Minibinder substitutions against a Eubacteriales GTP pyrophosphokinase

A methionine sat in the middle of the site on this target, a GTP pyrophosphokinase from Eubacteriales, surrounded by a largely nonpolar helical surface with charged residues at its rim. The starting design was a helical minibinder of 89 residues. All structures and outcomes here came from computation, and none was confirmed by experiment.

Target sequence: MLEKAIEIAVEAHRGQIDKAGKEYILHPMRVMLRGRNDTEMIVGILHDVVEDTPITIDMLRLEGFSEDILTAIECVTKRRGESYGTFIDRVLTNPLATQVKLYDMEDNMNRDRIPYPTPKDEARFRKYEKYHKVILQQLKEYQKAGLI

Starting binder sequence: NSEDDKEFMKMLKEVIASSSNPRALRRRIRKVRKKAERKGVEEQIGALLLELFLKNAVSVSEFVEVLRLFQEEFRKSRKKKDDDDDDDR

The binder's third helix laid Leu50 against target Val10, Ile25 and Met29, Phe53 against Glu3, Ile6 and Glu7, and Leu54 against Val10. On its fourth helix, Val60 met target Leu2 and Glu3, Phe63 met Ile6, Val64 met Met41, Leu67 met Met29 and Leu33, and Gln71 met Leu33. Binder Arg68 hydrogen-bonded to the backbone of target Gly35. Each round made substitutions in the running best, initially this design.

Round 1 changed Ser19 to Glu, and the variant was predicted to perform worse than the running best. The serine lay in a binder loop with no lasting target contact, yet the variant could not be placed confidently on the target. The contacts offered no explanation.

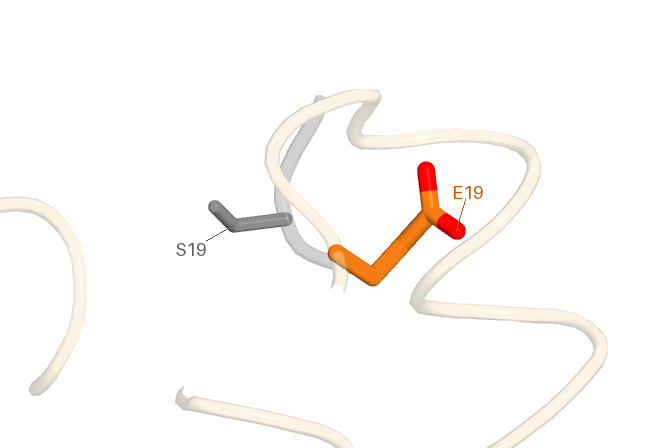
Ser19 to Glu on the earlier pose, with no target residue near enough to draw; close-ups show old side chains in gray, new ones in orange and target residues in blue. Here and below, any dashes link polar atoms that lie close in one sampled model; the discussion ignores those that don't recur across predictions.

Round 2 changed Leu67 to Phe, for no predicted gain or loss. In a different pose, the ring kept the leucine's contact with target Leu33 but exchanged Met29 for Met41. One nonpolar contact apparently made up for another, and the starting design stayed.

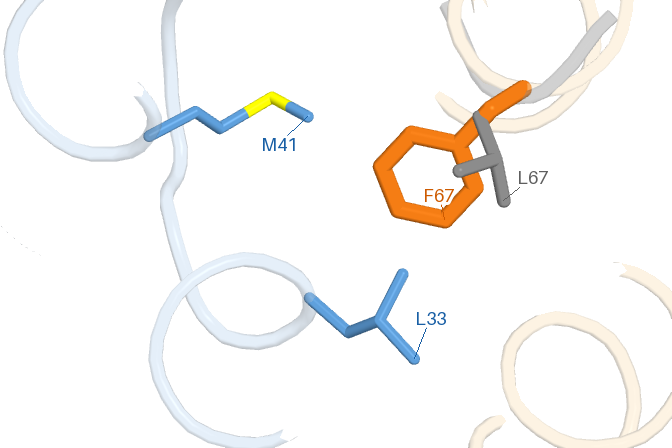
Leu67 to Phe on the new pose, with target Leu33 and Met41.

Round 3 combined Phe63 to Glu with Leu67 to Met, and modelled binding fell short of the running best. No reliable pose emerged. Methionine preserved nonpolar character, whereas glutamate put a charge where a ring had covered target Ile6, making it the likelier cause, though the two were not separated.

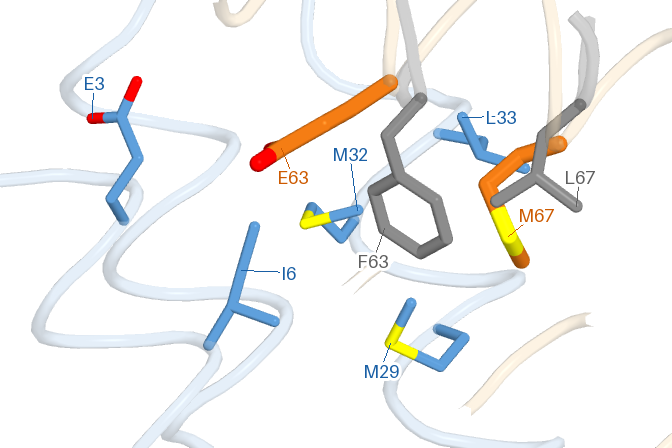
Phe63 to Glu and Leu67 to Met, with target Glu3, Ile6, Met29, Met32 and Leu33.

Round 4 paired Leu67 to Ala with Asp82 to Arg: a large predicted improvement, and the new running best. The pose shifted, and the alanine touched target Leu33 but no longer Met29. Arg82 formed a salt bridge with target Asp112, where the aspartate had made no stable contact. Binder Arg68 gained packing on Leu33, while binder Glu43 came near the like charge of target Asp18. A smaller side chain may have let the helix settle, and the charge reversal may have added attraction, but neither was tested alone.

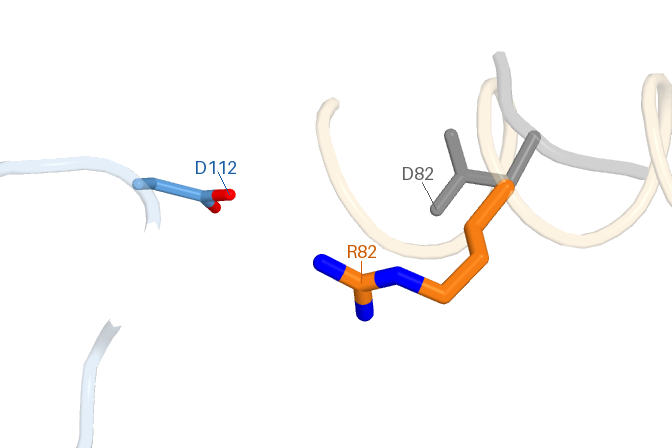
Asp82 to Arg on the new pose, with target Asp112.

Round 5 introduced Ser61 to Arg, and binding was predicted to improve. The serine on the fourth helix had had no regular partner. With another shift in pose, the arginine formed a salt bridge with target Asp38, suggesting that a long, positive side chain suited this acidic edge. The substitution was carried forward.

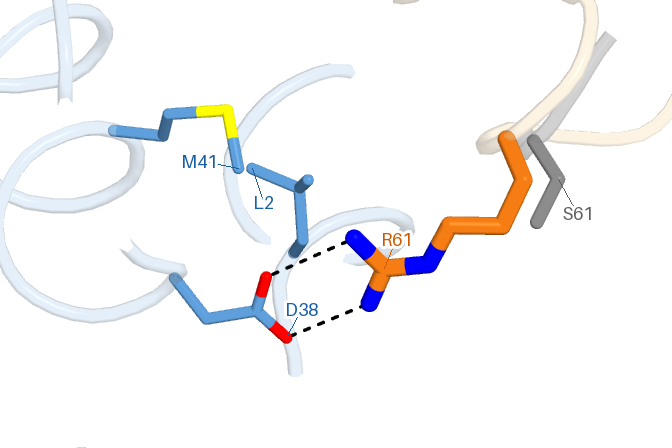
Ser61 to Arg, with target Leu2, Asp38 and Met41.

Round 6 made Asn1 to Gly, Val64 to Ile and Arg78 to Met, giving a variant expected to bind far less tightly than the running best. Binder positions 1 and 78 stayed clear of the target. Val64 had only grazed target Leu2, Met32, Leu33 and Met41, and isoleucine pressed against the last three. Crowding was possible, but the contacts did not establish a cause.

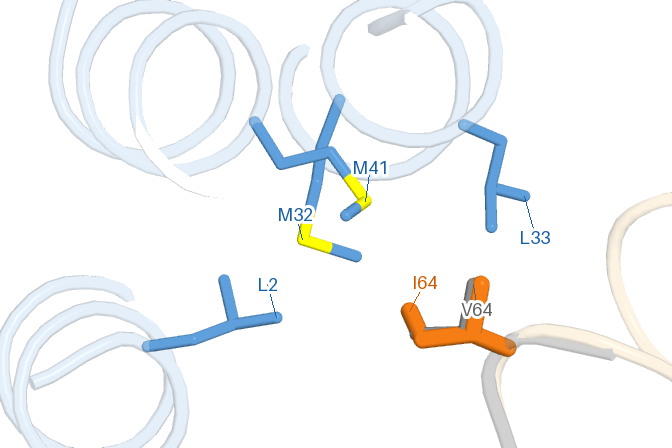
Val64 to Ile, with target Leu2, Met32, Leu33 and Met41.

Round 7 changed Glu43 to Tyr, Leu50 to Phe and Leu54 to Phe, and predicted performance was far worse. Glu43 had brushed target Lys22, Leu26 and Arg30; tyrosine brushed only Arg30. Both phenylalanines kept the leucines' partners, and Phe50 added target Leu26. However, the pose moved, separating binder Phe53 from target Glu3 and binder Val60 from target Leu2, and breaking a hydrogen bond from binder Arg68 to the target's Leu33 backbone. The added bulk on the third helix may have levered these contacts apart.

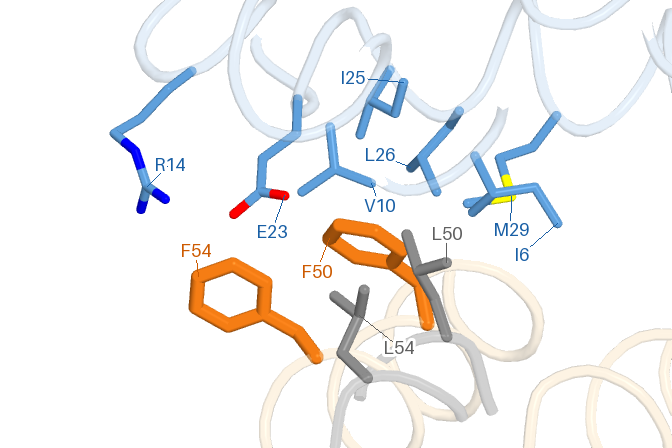
Leu50 to Phe and Leu54 to Phe, with target Val10, Ile25, Leu26 and Met29 among the residues drawn.

Round 8 tried Arg61 to His with Arg82 to Gln, a pair dropped for much weaker predicted binding. Histidine, shorter and mostly neutral, lost the salt bridge to target Asp38. Arg82 no longer had a persistent contact by then, and glutamine made none. The lost bridge was a plausible cause, consistent with round 5, although the binder also lost positive charge at 82.

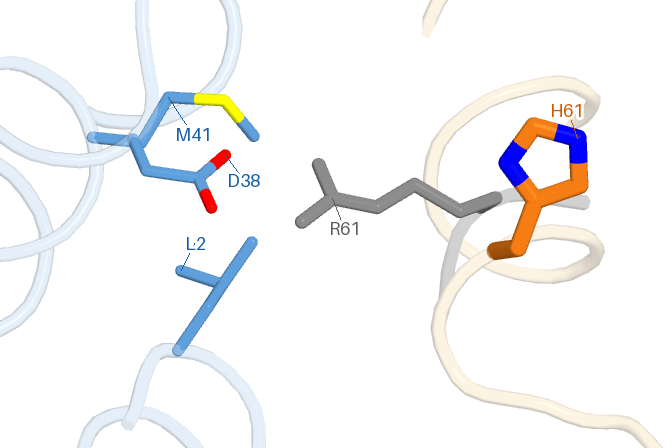
Arg61 to His, with target Leu2, Asp38 and Met41.

Round 9 combined Leu54 to Lys with Arg68 to Gln, and computed binding trailed the running best by a wide margin. Gln68 preserved the arginine's packing on target Leu33 and its hydrogen bonds to the Leu33 and Gly35 backbone, and binder Gln71 gained a bond to the target's Arg30 backbone. Lys54 still lay against target Val10 but brought positive charge near target Arg14. That repulsion may have contributed, though the glutamine could not be cleared.

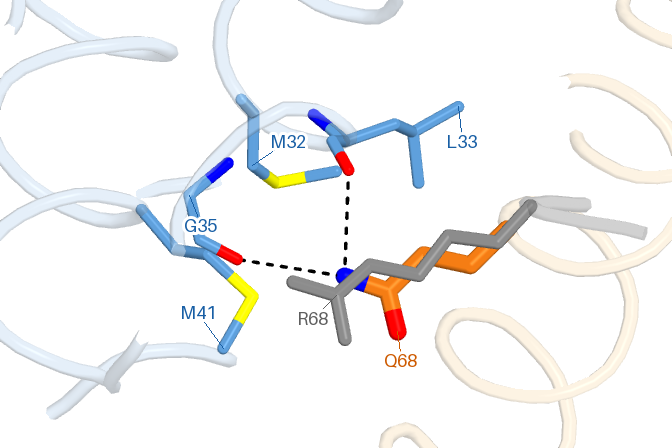
Arg68 to Gln, with target Met32, Leu33, Gly35 and Met41.

Round 10 made Phe63 to Met, Ala67 to Arg and Arg68 to Gln: a large predicted regression, with no trustworthy pose. The substitutions removed the ring covering target Ile6 and Met29, put a long charged side chain where alanine had met Leu33, and shortened the backbone-bonding residue. Any of them could have mattered.

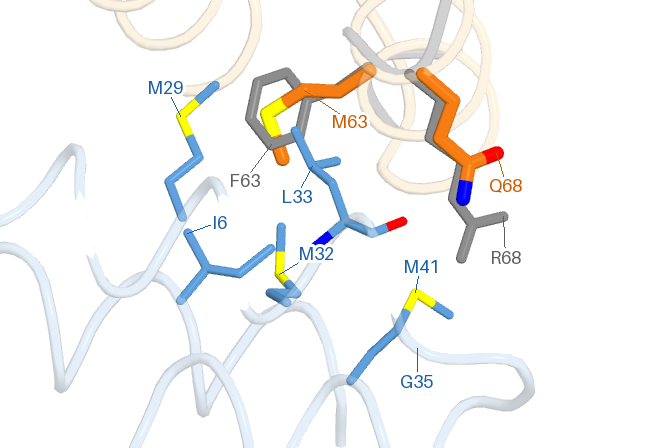
Phe63 to Met and Arg68 to Gln on the earlier pose, with target Ile6, Met29, Leu33 and Gly35 among the residues drawn.

Round 11 introduced Arg78 to Met alone, and binding was predicted to weaken. The arginine, late in the fourth helix, had held no consistent contact, and methionine merely skimmed target Asp112. Losing positive charge near that aspartate might have cost some attraction, but no specific broken contact explained the result.

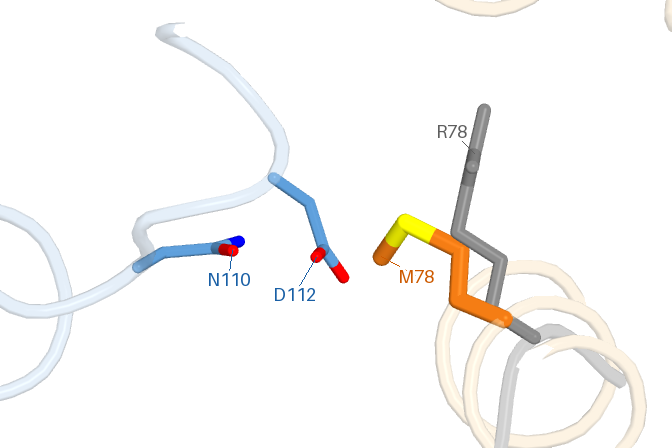
Arg78 to Met, with target Asn110 and Asp112.

Round 12 paired Phe53 to Leu with Val64 to Leu, and the variant was expected to bind much less tightly. Its placement on the target was uncertain. Phe53 had covered target Glu3 and Ile6, while Val64 had sat lightly among Leu2, Met32, Leu33 and Met41. Shrinking one and enlarging the other may have spoiled the fit despite keeping both nonpolar.

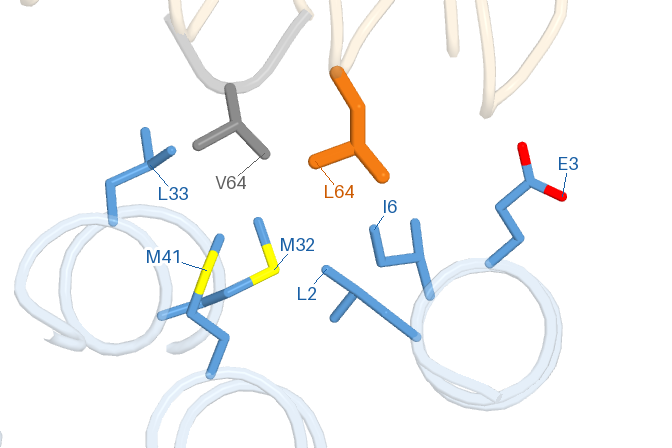
Val64 to Leu, with target Leu2, Met32, Leu33 and Met41 among the residues drawn.

Round 13 made Ala47 to Leu, Arg78 to Met and Asp88 to Asn, and the variant was predicted to perform better than the running best, which it replaced. Alanine had scarcely reached target Leu26, whereas leucine packed against both Leu26 and Glu23. Binder Glu43 also settled onto Leu26, although binder Leu50 left Met29. Binder positions 78 and 88 remained without firm contacts. Since Arg78 to Met alone had fared worse, the new packing was a plausible source of the gain, but Asn88 could have contributed.

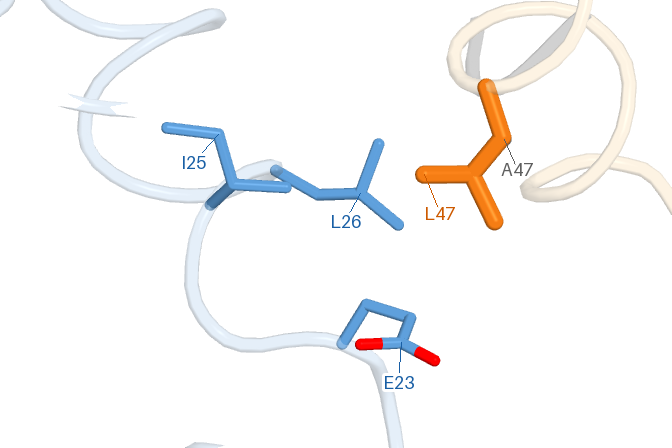
Ala47 to Leu, with target Glu23, Ile25 and Leu26.

Round 14 combined Lys34 to Arg, Glu43 to Asp and Gly46 to Ser, with no predicted gain or loss. Binder position 34, on the second helix, stayed off the target. The shorter Asp43 kept target Leu26 but lost Lys22. Ser46 rested on target Met29, where glycine had only grazed it and Leu26, and binder Met78 gained contact with target Asp112. These changes may have cancelled out, and the running best was retained.

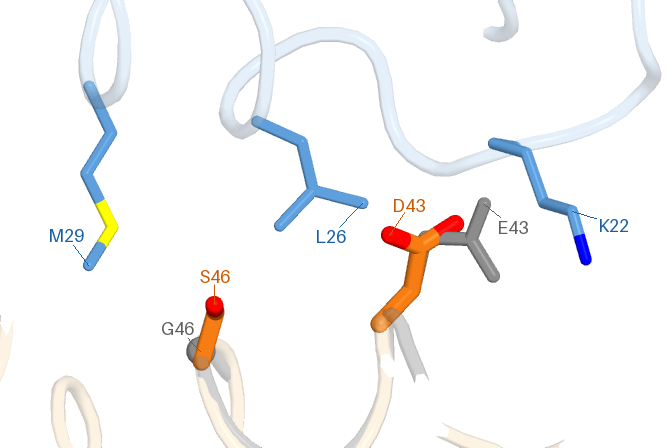
Glu43 to Asp and Gly46 to Ser, with target Lys22, Leu26 and Met29.

Round 15 changed Glu43 to Tyr, Leu50 to Lys and Ala67 to Asp, and modelled binding fell far below the running best. No convincing pose was found. Glu43 had lain against target Lys22 and Leu26, Leu50 against Val10 and Ile25, and Ala67 against Leu33. Burying charges at the latter two nonpolar spots would probably have been costly, though the tyrosine's share was unknown.

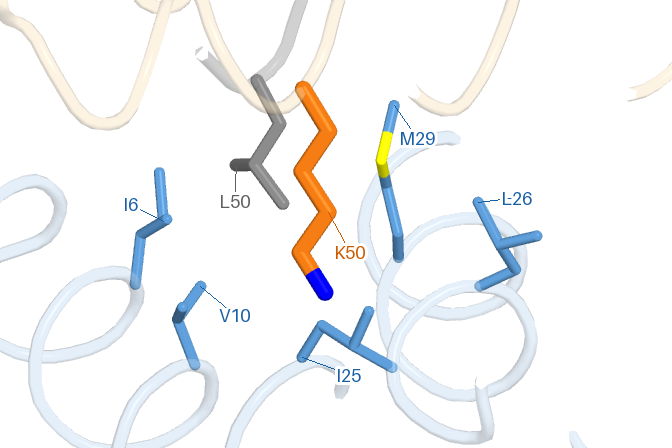
Leu50 to Lys on the earlier pose, with target Ile6, Val10, Ile25, Leu26 and Met29.

Round 16 tried Leu47 to Phe: a predicted regression from the running best. The ring kept target Glu23 but lost Leu26, and binder Leu50 regaining Met29 evidently did not compensate. A branched aliphatic side chain seemed to fit against Leu26 better than a larger, flat one.

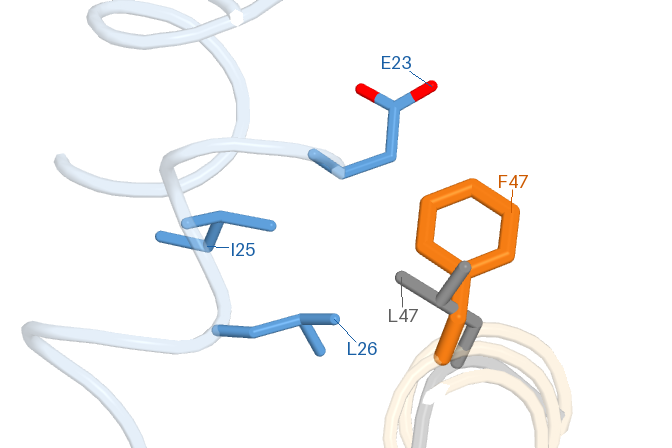
Leu47 to Phe, with target Glu23, Ile25 and Leu26.

Round 17 introduced Phe63 to Arg, and binding was predicted to weaken sharply. The ring had covered target Ile6 and Met29, and the variant had no dependable pose. This single substitution suggested that the patch needed nonpolar cover, in agreement with the earlier variant carrying glutamate here.

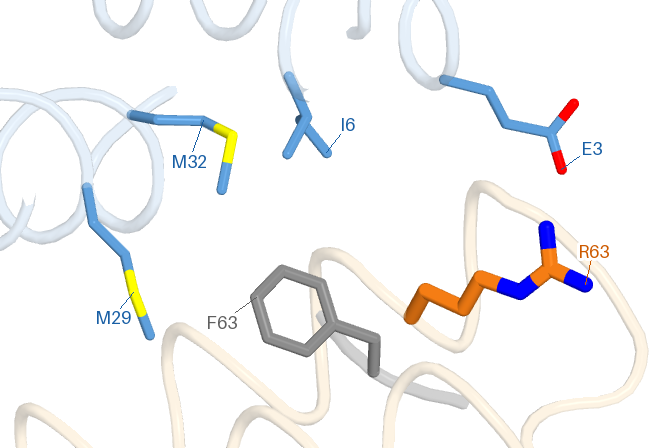
Phe63 to Arg on the earlier pose, with target Glu3, Ile6, Met29 and Met32.

Round 18 combined Glu43 to Arg, Phe53 to Leu and Arg68 to Gln, and the variant was expected to bind far less tightly. It could not be positioned with confidence. The substitutions reversed a charge beside target Lys22, trimmed the cover over Glu3 and Ile6, and altered the partner of the Leu33 and Gly35 backbone. Their effects could not be separated.

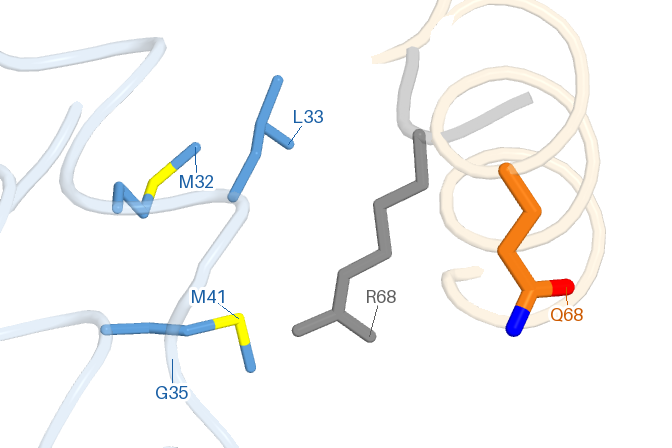
Arg68 to Gln on the earlier pose, with target Met32, Leu33, Gly35 and Met41.

The best design overall came from round 13, with a confidently modelled interface and far better predicted binding than the start. It carried Ala47 to Leu, Ser61 to Arg, Leu67 to Ala, Arg78 to Met, Asp82 to Arg and Asp88 to Asn.

Final binder sequence: NSEDDKEFMKMLKEVIASSSNPRALRRRIRKVRKKAERKGVEEQIGLLLLELFLKNAVSVREFVEVARLFQEEFRKSMKKKRDDDDDNR

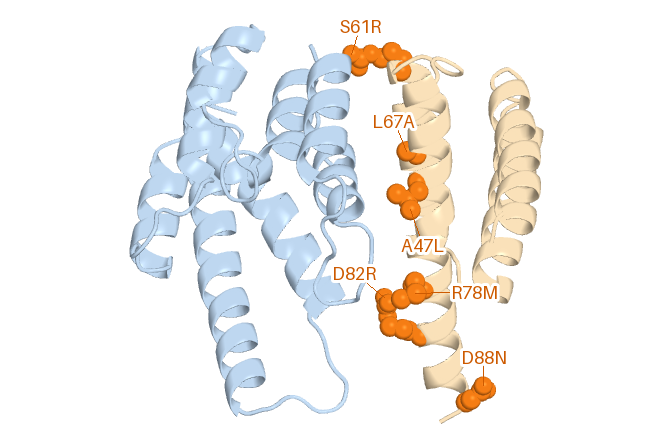
The final complex, with the target in pale blue, the binder in pale orange and side chains that differ from the start as orange spheres.

The predictions favored a closely fitted nonpolar face across the binder's third and fourth helices. Single substitutions supported Phe63 over target Ile6 and Met29, leucine rather than phenylalanine at 47 against Glu23 and Leu26, and Arg61 paired with Asp38. Combined substitutions gave less direct support for Leu50 and Leu54 around target Val10, Phe53 over Glu3 and Ile6, a compact Val64 by Met41, Ala67 by Leu33, Glu43 beside Lys22, and Arg68 bonding to the Leu33 and Gly35 backbone. Binder Val60 and Gln71 completed the interface but were never varied. The predictions argued against charge at binder position 63 and, more tentatively, against charge at 50, 54 or 67, extra bulk at 50, 54 or 64, and a smaller side chain at 53.